# Reading an antibody interface on a basic, greasy helical surface

The target is a plasmid stabilization protein from Saganbacteria, possibly one domain of it. The site poses a mixed chemical problem. Lysines and arginines (K10, R11, K14, K15, R21) crowd its helices and call for negative charge, while F5, F13, L25 and I28 offer grease that wants to be covered. Acidic D22, E26 and E29 sit close by. A binder has to satisfy all three at once.

Every structure and outcome here is a model's prediction; no experiment has tested any of them.

Target sequence: MIYFFKPSFKRLFKKLQALKRDQVLEAIEALKIVLESKKSIEGLGLKLLSNNIWEIRSSLKDRIIFTFDDEIITFVLVGNHDEVKRYLKNL

The starting binder is an antibody Fv with two chains, VH and VL, each numbered sequentially from its first residue.

Starting design: VH: QVQLQQWGAGLLKPSETLSLTCGVYGELSRASTWSWVRQPPGKRLEWIGEIVNNIILDYHPSLKSRVTISLDMSKNQFSLNLTSVTAADTAVYFCARMDGNPEIKDAPWGQGTLVTVSS VL: DIQMTQSPSFVSASVGDRVTITCRASQGIDNNFAWYQQKPGKAPKLVIYAASNLHSGVPSRFSGSGSGTEFTLTISSLQPEDFATYYCQHDYDYISFGQGTKLEIK

Co-folded model of the target and the binder:
Amino acid sequence: MIYFFKPSFKRLFKKLQALKRDQVLEAIEALKIVLESKKSIEGLGLKLLSNNIWEIRSSLKDRIIFTFDDEIITFVLVGNHDEVKRYLKNL
Amino acid sequence: QVQLQQWGAGLLKPSETLSLTCGVYGELSRASTWSWVRQPPGKRLEWIGEIVNNIILDYHPSLKSRVTISLDMSKNQFSLNLTSVTAADTAVYFCARMDGNPEIKDAPWGQGTLVTVSS
Amino acid sequence: DIQMTQSPSFVSASVGDRVTITCRASQGIDNNFAWYQQKPGKAPKLVIYAASNLHSGVPSRFSGSGSGTEFTLTISSLQPEDFATYYCQHDYDYISFGQGTKLEIK
């Protein structure tokens, strides 16, 4: 697996409060475990949104959006439900 | 309060590897962005790269093939390795915390290390 | 690459003067922008983050404004300790800095 972070993700990540940054980092590590070992992790909320666009949860309210294609994971966005919905409409 | 101190060899020959270490003193945030920046004599600041908790790494595209930044959480240290140095790599090198997070009150920088690559 | 261009490159001013320094980005960067102050032989210090927010401990005579492509740093009444070089910086994609504006005593 190869992991990339788009500038859009990094800008949103850098604006998060410290607690939310920790939650995002923990969710990314959990996703790596799921993808590499194929073990499930409770509460991750891994789900396909469309085509190659996926979501995991970093908290009750916050989500991480990534693309998954041919062993390449690209983190695109982090935000709450409304922010993510808005971004997806503009695709 | 967070303070940064840096160390490493300041005089190199061409083709050698630059190696600098930055010590973090005070409270360490797990999600802080730890950065390396350099300044060639009389020129502007140049960002080299950054690391967050060994999970997110990013490097300036022009340096990506030669640069490695690593973080040792057990020692509260992060480091810069720059391979195959030339005279163009002569600069003062700084470590820094460069977060955009408004909750973090400190934006500390190290004292700077002059690295000179001889001819 | 996003180019950051400062103007003027040099300001000669007296204590008590009002000074404005500008920085232009070659493309829109929203508020992903900061101002740094650097004195000779010292590390840079953060002055303004997110275009307009005063960093902790920075005197209120400093202010920042702008968004998108054009940004300003204003010092309302210069003090002796304000004579330094000022750099603008973006973090829209990777981090890069402007060429600097040197502020000297007249």
């Amino acid at each position: 697996m190869i992991y990339f972070f788009k500038p859009s993700f990094k800008r949103l990540f850098k604006k998060l409060q410290a607690l939310k940054r920790d939650q995002v980092l923990e969710a990314i590590e959990a996703l790596k475990i799921v993808l590499e070992s194929k073990k499930s992790i409770e509460g991750l909320g891994l789900k396909l949104l469309s085509n190659n666009i996926w979501e995991i949860r970093s908290s009750l309210k916050d989500r991480i959006i990534f693309t998954f294609d041919d062993e390449i994971i690209t983190f695109v966005l982090v935000g709450n439900h409304d922010e993510v919905k808005r971004y997806l409409k503009n695709l | 309060q967070v303070q940064l101190q840096q160390w490493g060899a300041g005089l190199l020959k061409p083709s050698e590897t630059l190696s600098l270490t930055c010590g973090v003193y005070g409270e360490l945030s797990r999600a802080s962005t730890w950065s390396w920046v350099r300044q060639p004599p009389g020129k502007r600041l140049e960002w080299i790269g950054e690391i967050v908790n060994n999970i997110i790494l990013d490097y300036h595209p022009s340096l990506k093939s030669r640069v490695t930044i690593s973080l040792d959480m057990s020692k509260n240290q992060f480091s810069l390795n720059l391979t195959s140095v030339t005279a163009a790599d002569t600069a003062v090198y700084f470590c820094a915390r460069m977060d955009g997070n408004p909750e973090i009150k400190d934006a500390p920088w190290g004292q700077g290390t002059l690295v000179t690559v001889s001819s | 690459d996003i180019q950051m261009t400062q103007s003027p490159s040099f300001v000669s001013a007296s204590v008590g003067d009002r000074v404005t320094i500008t920085c232009r980005a070659s493309q829109g960067i929203d508020n992903n922008f900061a101002w740094y102050q650097q004195k000779p032989g010292k590390a840079p210090k953060l002055v303004i983050y997110a275009a307009s927010n005063l960093h902790s401990g920075v005197p209120s005579r400093f202010s920042g404004s702008g968004s998108g492509t054009e940004f300003t740093l204003t010092i309302s009444s210069l003090q002796p300790e304000d004579f330094a070089t000022y750099y603008c910086q973006h973090d829209y994609d990777y981090i890069s800095f402007g060429q600097g504006t040197k502020l000297e005593i007249k």

In the starting model, VH E50 and D58 form salt bridges with the target's lysines, VH V52, I55 and I56 cover its hydrophobic residues, and VL Y92 lies on its R11. Each mutant below is built on the best design so far and compared with it.

## VH R30K, N53V, I55V; VL N32Y

VH R30 sits near target D22, L25 and E26 without holding them firmly. VH N53 packs against L25, and I55 covers L25, I28 and E29. VL N32 touches R11 and hydrogen-bonds to K15. With all four replaced, the mutant scores far below the best design so far, which stays in place. The modelled binder has moved: V53 and V55 now meet target I53, and Y32 meets K10. Because the whole pose changes, no single replacement can be blamed.

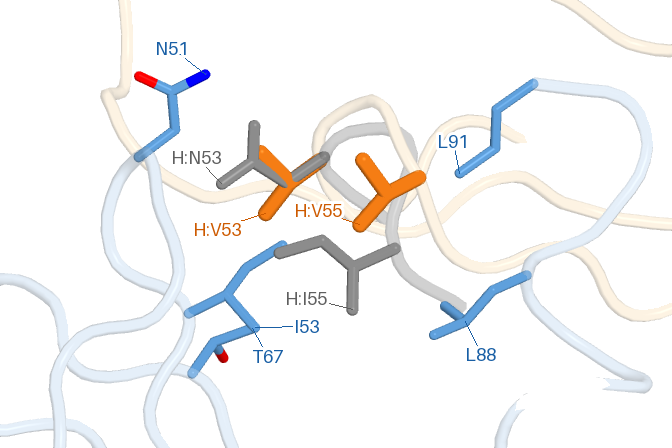
VH I55V and N53V near target I53, L88 and L91, with the old side chain in gray, the new one in orange and target residues in blue. These views use one predicted model apiece and draw its polar contacts as dashes; some don't hold up in repeat predictions, and the text doesn't count them.

## VH T33I, N101F; VL D93F, I95Q

VH T33 lies near target K14 and R21. VH N101 pairs backbone to backbone with K14, and its side chain hydrogen-bonds to the backbone of L16. VL D93 rests on P7, and VL I95 only grazes K14. This mutant scores level with the best design so far, so nothing is carried forward. F101 keeps the backbone pairing but swaps its side-chain hydrogen bond for packing on K15, an exchange that may roughly balance. I33 packs on K14, F93 stays on P7, and Q95 still grazes K14.

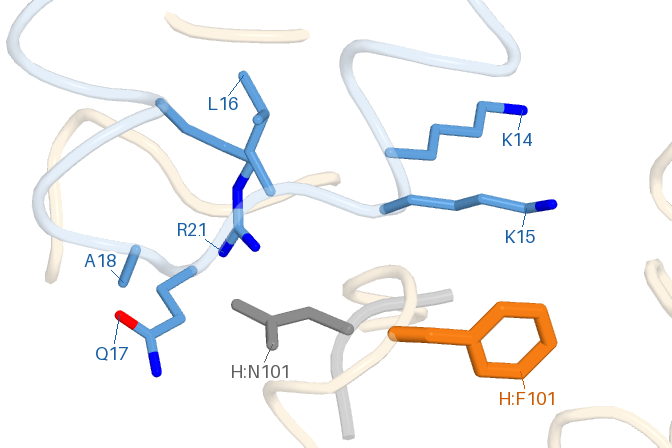
VH N101F beside target K14, K15 and L16.

## VH E103S; VL Y92D, I95D

VH E103 packs on target Q17 and hydrogen-bonds to the backbone of A18. VL Y92 lies against R11 and also hydrogen-bonds to it through its own backbone; VL I95 grazes K14. Computed binding goes down sharply, and the replacements are dropped. D92 gains a salt bridge with R11 but gives up the aromatic packing and the backbone hydrogen bond, while S103 and D95 hold nothing steadily. The new charge probably doesn't repay the combined losses.

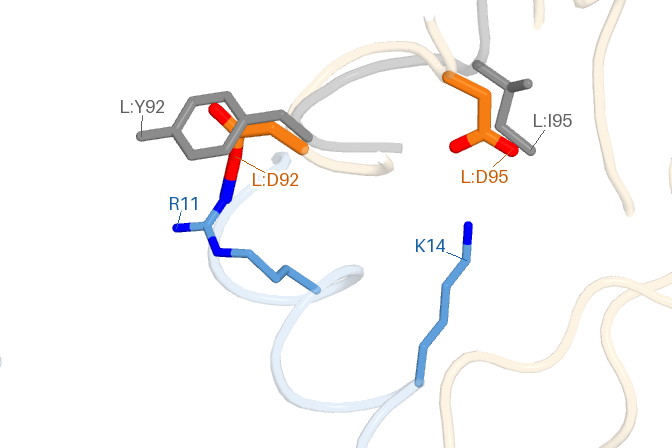
VL Y92D and I95D near target R11 and K14.

## VH E103D; VL I95V

The same two positions change again, more gently: VH E103 keeps its acid on a shorter side chain, and VL I95 stays hydrophobic but smaller. The mutant outperforms the best design so far in silico and replaces it. D103 keeps the hydrogen bond to the backbone of target A18 while losing the packing on Q17, and V95 still only grazes K14. These contacts don't explain the gain.

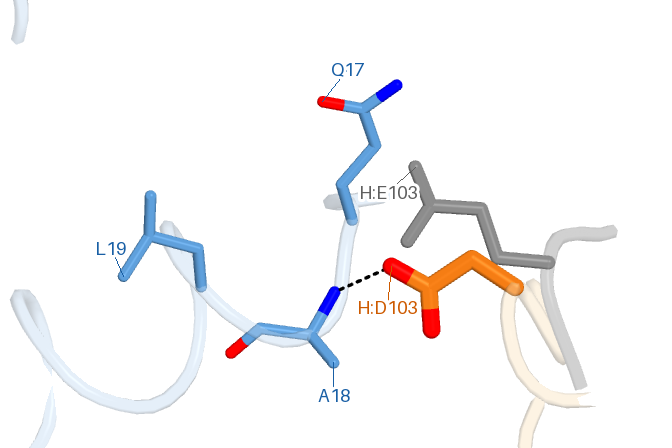
VH E103D near target Q17 and A18.

## VH V52F, D99W, D103E; VL Y92G

VH V52 packs on target F13 and L25, D99 forms a salt bridge with R21, and D103 holds the backbone of A18. VL Y92 has its familiar place on R11. The mutant scores far below the best design so far, which is kept. The model can't settle on a trustworthy pose, so new contacts can't be read. Losing the charge at VH 99 and the aromatic ring at VL 92 may both contribute, but nothing here separates them.

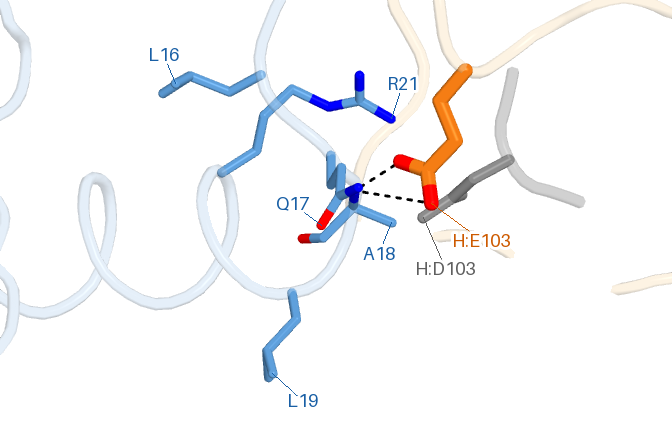
VH D103E near target Q17, A18 and R21.

## VH A31S, N101P; VL N31D, N32Y

VH A31 packs on target R21 and D22, with a backbone hydrogen bond to R21. VH N101 bonds to K14, K15 and R21. VL N31 hydrogen-bonds to K15, and VL N32 packs on R11. Together the replacements improve the modelled interface, and all four are carried forward. S31 keeps the backbone bond and adds side-chain hydrogen bonds to R21 and D22. D31 forms a salt bridge with K15, and Y32 packs on R11 and K15 while bonding to R11's backbone. P101 gives up nearly everything, yet neighboring P102 now packs on K15 and L16. The added polar and charged contacts plausibly outweigh what N101 loses, though the credit is shared.

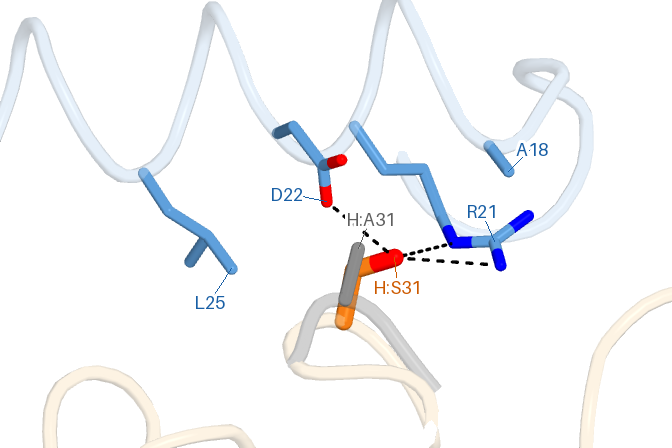
VH A31S near target R21 and D22.

## VH K105V; VL D93T, Y94H

VL D93 rests on target P7, while VH K105 and VL Y94 have no steady contact with the target. The mutant scores about the same, and the best design so far stands. T93 still packs on P7, H94 comes only loosely near K10, and V105 remains uninvolved. With so little changed at the interface, a level result is unsurprising.

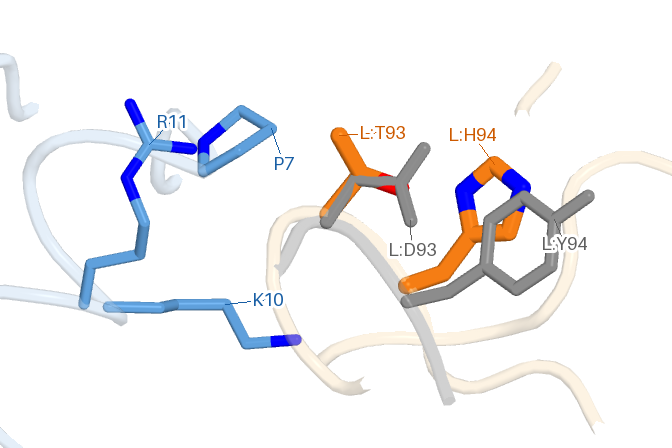
VL D93T and Y94H near target P7 and K10.

## VH S31A, V52L; VL Y32F, D93P

VH S31 hydrogen-bonds to target R21 and D22, VH V52 packs on F13 and L25, VL Y32 bonds to R11's backbone, and VL D93 touches P7. Computed binding falls a long way, so the replacements are discarded. A31 keeps only its backbone bond and packing on R21. L52 holds F13 but not L25, and F32 still packs well but has no hydroxyl to bond with. P93 stays on P7. Lost hydrogen bonds are a likely part of the cause.

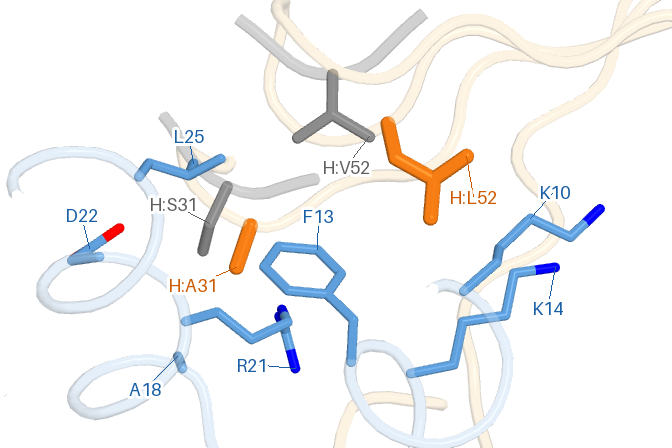
VH S31A and V52L near target F13, R21, D22 and L25.

## VH S31P, V52T; VL D30E, Y32S

VH S31, VH V52 and VL Y32 start from the contacts just described; VL D30 has no steady contact. This mutant, too, underperforms in silico by a wide margin and isn't kept. P31 packs on target A18, R21, D22 and L25 but makes no hydrogen bond. T52 reaches only F13, and S32 hardly meets R11. E30 does gain a salt bridge with K15, while VH R30 and E50 lose theirs with E26 and K10. One new charge pair probably can't offset so many losses.

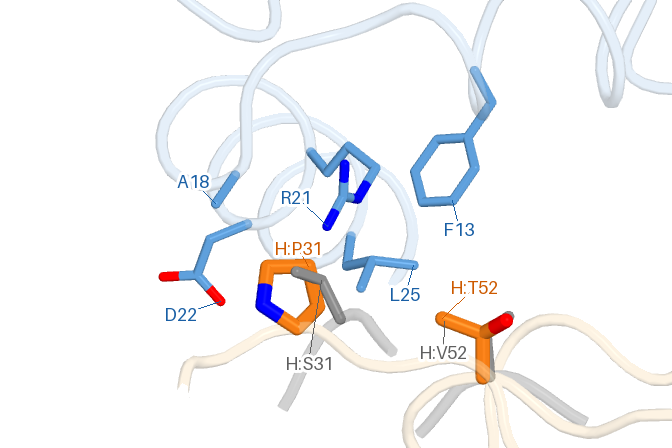
VH S31P and V52T near target F13, R21, D22 and L25.

## VH L28F, L57I, D106E

None of these three VH residues steadily touches the target. Even so, the mutant scores above the best design so far and takes its place. The new side chains make no steady contact either; the one recorded gain is I56 packing on target K10. The contacts don't account for the improvement.

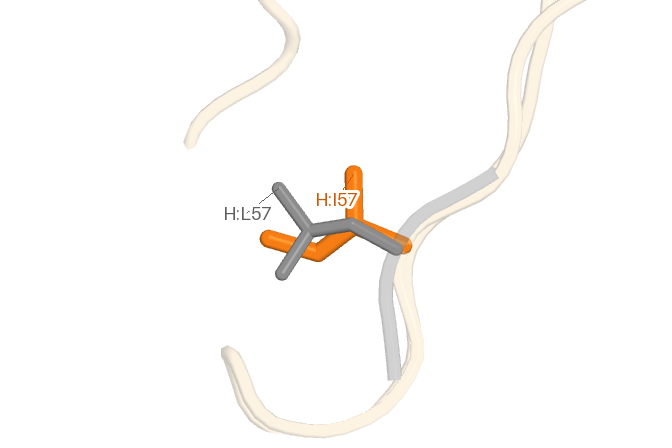
VH L57I, with no target residue close enough to be drawn.

## VH E50Q, I55R, I56D

VH E50 forms a salt bridge with target K10. I55 packs on L25, I28 and E29, and I56 on F5, K10, F13 and L25. The modelled interface deteriorates badly, and the earlier design remains the reference. Q50 loses its contact. R55 pairs with E29 but sits near K32, a like charge, and D56 pairs with K10 but gives up F13 and L25. Polar groups seem a poor trade for the greasy cover.

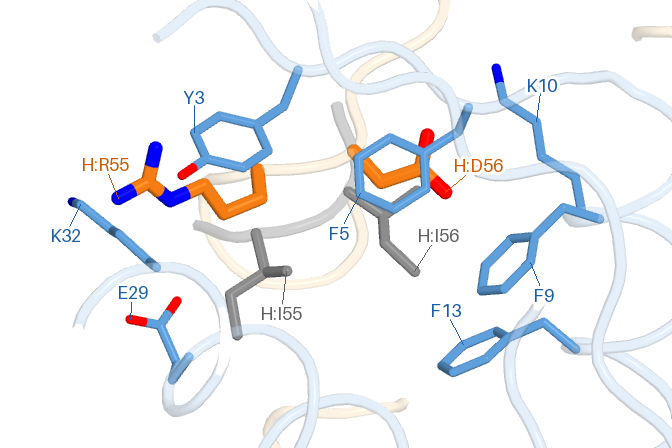
VH I55R and I56D near target F5, K10, F13, E29 and K32.

## VH S31T, I56D, G100H

VH S31 and I56 hold the contacts already described, and G100 sits loosely near target K14. The mutant scores below the best design so far, which is retained. T31 keeps the backbone bond to R21 but not the side-chain ones. D56 again pairs with K10 and leaves F13 and L25, while V52 and N53 also lose L25. H100 changes little. Thinner hydrophobic cover is a reasonable suspect.

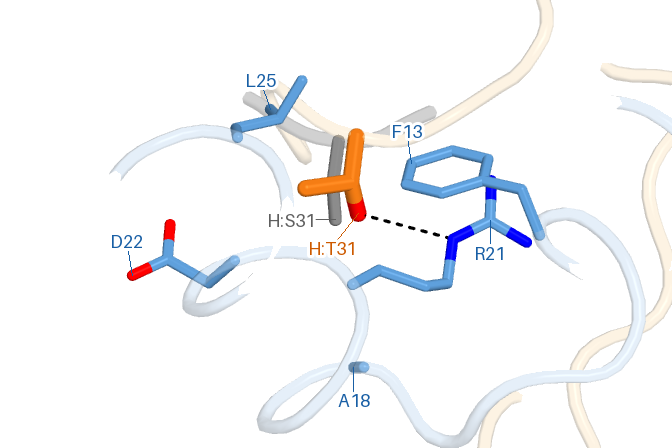
VH S31T near target R21, D22 and L25.

## VH D103F; VL Y32K

VH D103 now forms a salt bridge with target R21, and VL Y32 packs on R11 and K15 while bonding to R11's backbone. Computed binding goes down, and neither replacement is kept. F103 packs on R21 without pairing its charge. K32 still touches R11 but brings a positive charge close to K15, so repulsion may contribute.

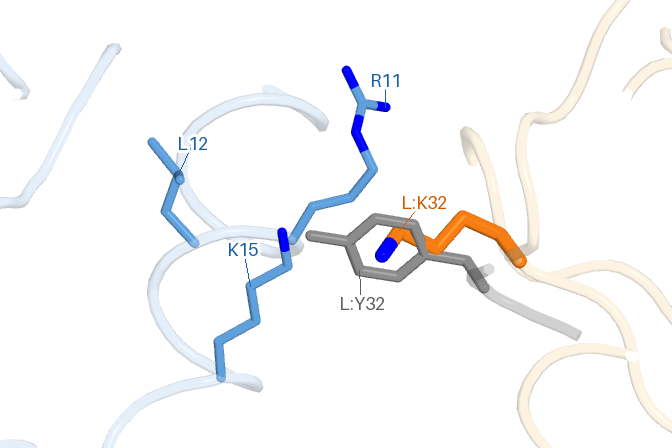
VL Y32K near target R11 and K15.

## VH T33I, G100H, P102E; VL Y32M

VH P102 packs on target K15, L16 and Q17, and VL Y32 is as before. VH T33 has no steady contact, and G100 is only near K14. The mutant underperforms in silico and is set aside. E102 holds nothing steadily, and M32 keeps the packing but loses the hydrogen bond. I33 and H100 add only loose contacts. VL D91 also loses its salt bridge with K14, so the drop may reflect several small losses.

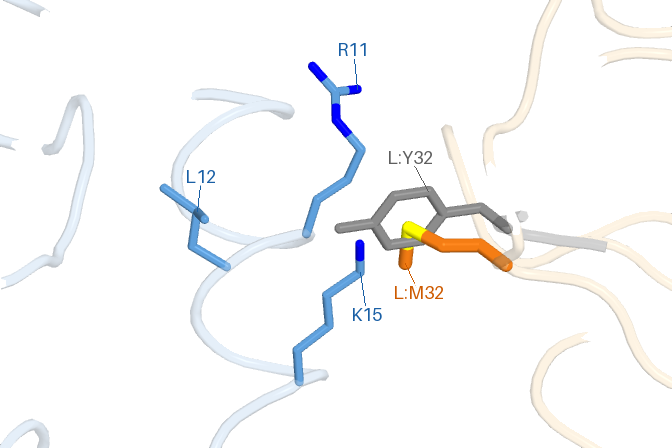
VL Y32M near target R11 and K15.

## VH V52A; VL D31G, D91L

VH V52 packs on target F13 and L25, while VL D31 and D91 form salt bridges with K15 and K14. This mutant scores far below the best design so far, which doesn't change. A52 is too small to do more than graze F13, G31 touches nothing steadily, and L91 only brushes R11. Lost hydrophobic cover and two lost charge pairs fit the fall, in unknown proportions.

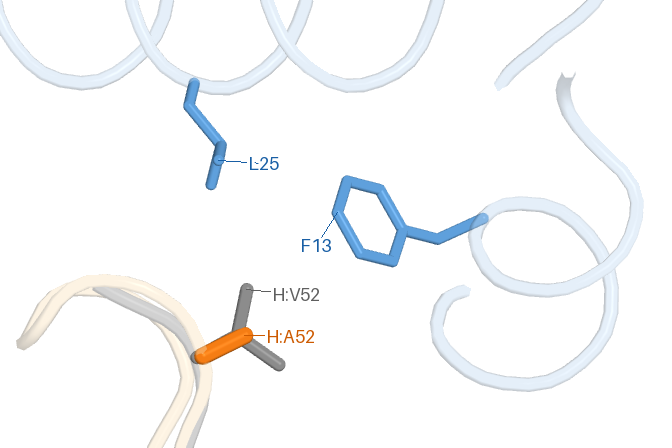
VH V52A near target F13 and L25.

## VH S29N, S31R, E50K; VL D31P

VH S29 lies near target R21, S31 bonds to R21 and D22, and E50 pairs with K10. VL D31 pairs with K15. Computed binding drops steeply, and the replacements go no further. No reliable pose emerges, so the new contacts stay unknown. Adding positive charge to a binder facing a basic surface is a plausible problem.

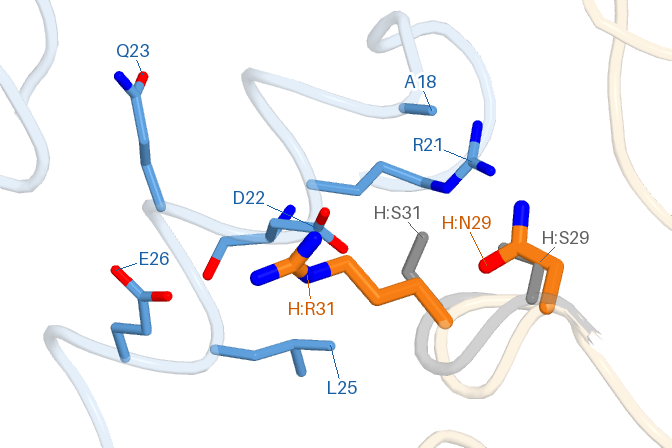
VH S31R and S29N near target R21, D22 and E26.

## VL D31S, Y92W

VL D31 forms its salt bridge with target K15, and VL Y92 packs on R11 with a backbone hydrogen bond. The mutant scores about the same, so the best design so far stays. W92 keeps both contacts, as another large aromatic might. S31 loses K15, but Y32 now hydrogen-bonds to that lysine, which may compensate.

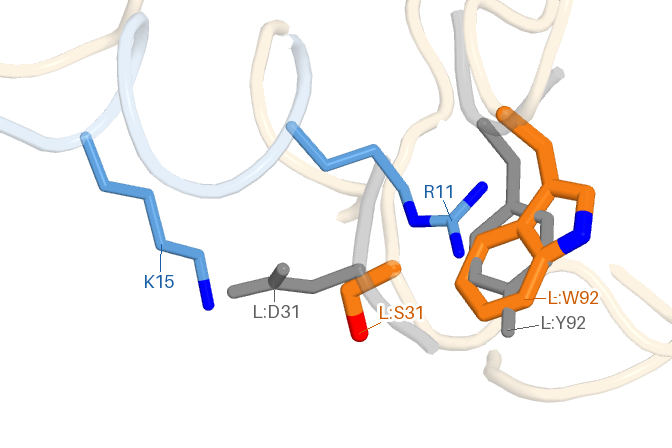
VL Y92W and D31S near target R11 and K15.

## The final design

The best design overall is the one that took on VH L28F, L57I and D106E. It scores far above the starting design, with a confidently predicted interface.

Final design: VH: QVQLQQWGAGLLKPSETLSLTCGVYGEFSRSSTWSWVRQPPGKRLEWIGEIVNNIIIDYHPSLKSRVTISLDMSKNQFSLNLTSVTAADTAVYFCARMDGPPDIKEAPWGQGTLVTVSS VL: DIQMTQSPSFVSASVGDRVTITCRASQGIDDYFAWYQQKPGKAPKLVIYAASNLHSGVPSRFSGSGSGTEFTLTISSLQPEDFATYYCQHDYDYVSFGQGTKLEIK

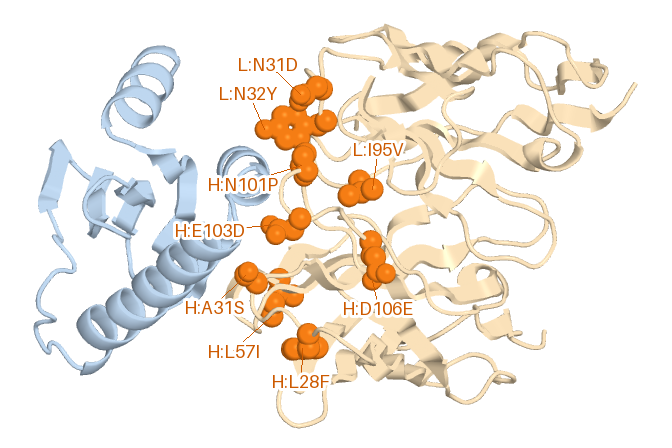
The whole final complex, with the target in pale blue, the binder in pale orange and the side chains that differ from the start as orange spheres.

## What this target wants from a binder

The predictions favor a hydrophobic center ringed by acids. VH 52, 55 and 56 carry the center, over target F5, F13, L25 and I28. Valine suits VH 52: phenylalanine, leucine, threonine and alanine all appear in mutants that score far lower, though always with other replacements. Isoleucine is favored at VH 55 and 56, where polar or charged substitutes coincide with losses.

Around that center, acids answer the lysines and arginines. Glutamate at VH 50 looks valuable, since both glutamine and lysine accompany large drops. Aspartate is favored at VH 103, and VL 91 benefits from an acid in the model. VL D31 pairs with K15, but serine there can score level when neighbors adjust.

Two positions seem to want hydrogen bonding as well as packing. Serine at VH 31 reaches R21 and D22, and tyrosine at VL 32 covers R11 and K15; the other side chains tried there after both were adopted all sit in weaker mutants. At VL 92, a large aromatic is favored over glycine or aspartate. VL 93 is more forgiving: aspartate, threonine and phenylalanine all rest on P7 in mutants that score alike.

What to avoid, on these predictions, is positive charge facing the basic helices, polar groups in the greasy center, and trimming side chains that cover F13 and L25. Since most replacements were tested in groups, these are leanings rather than rules, and the gain from residues that never touch the target is a reminder that contacts don't explain everything.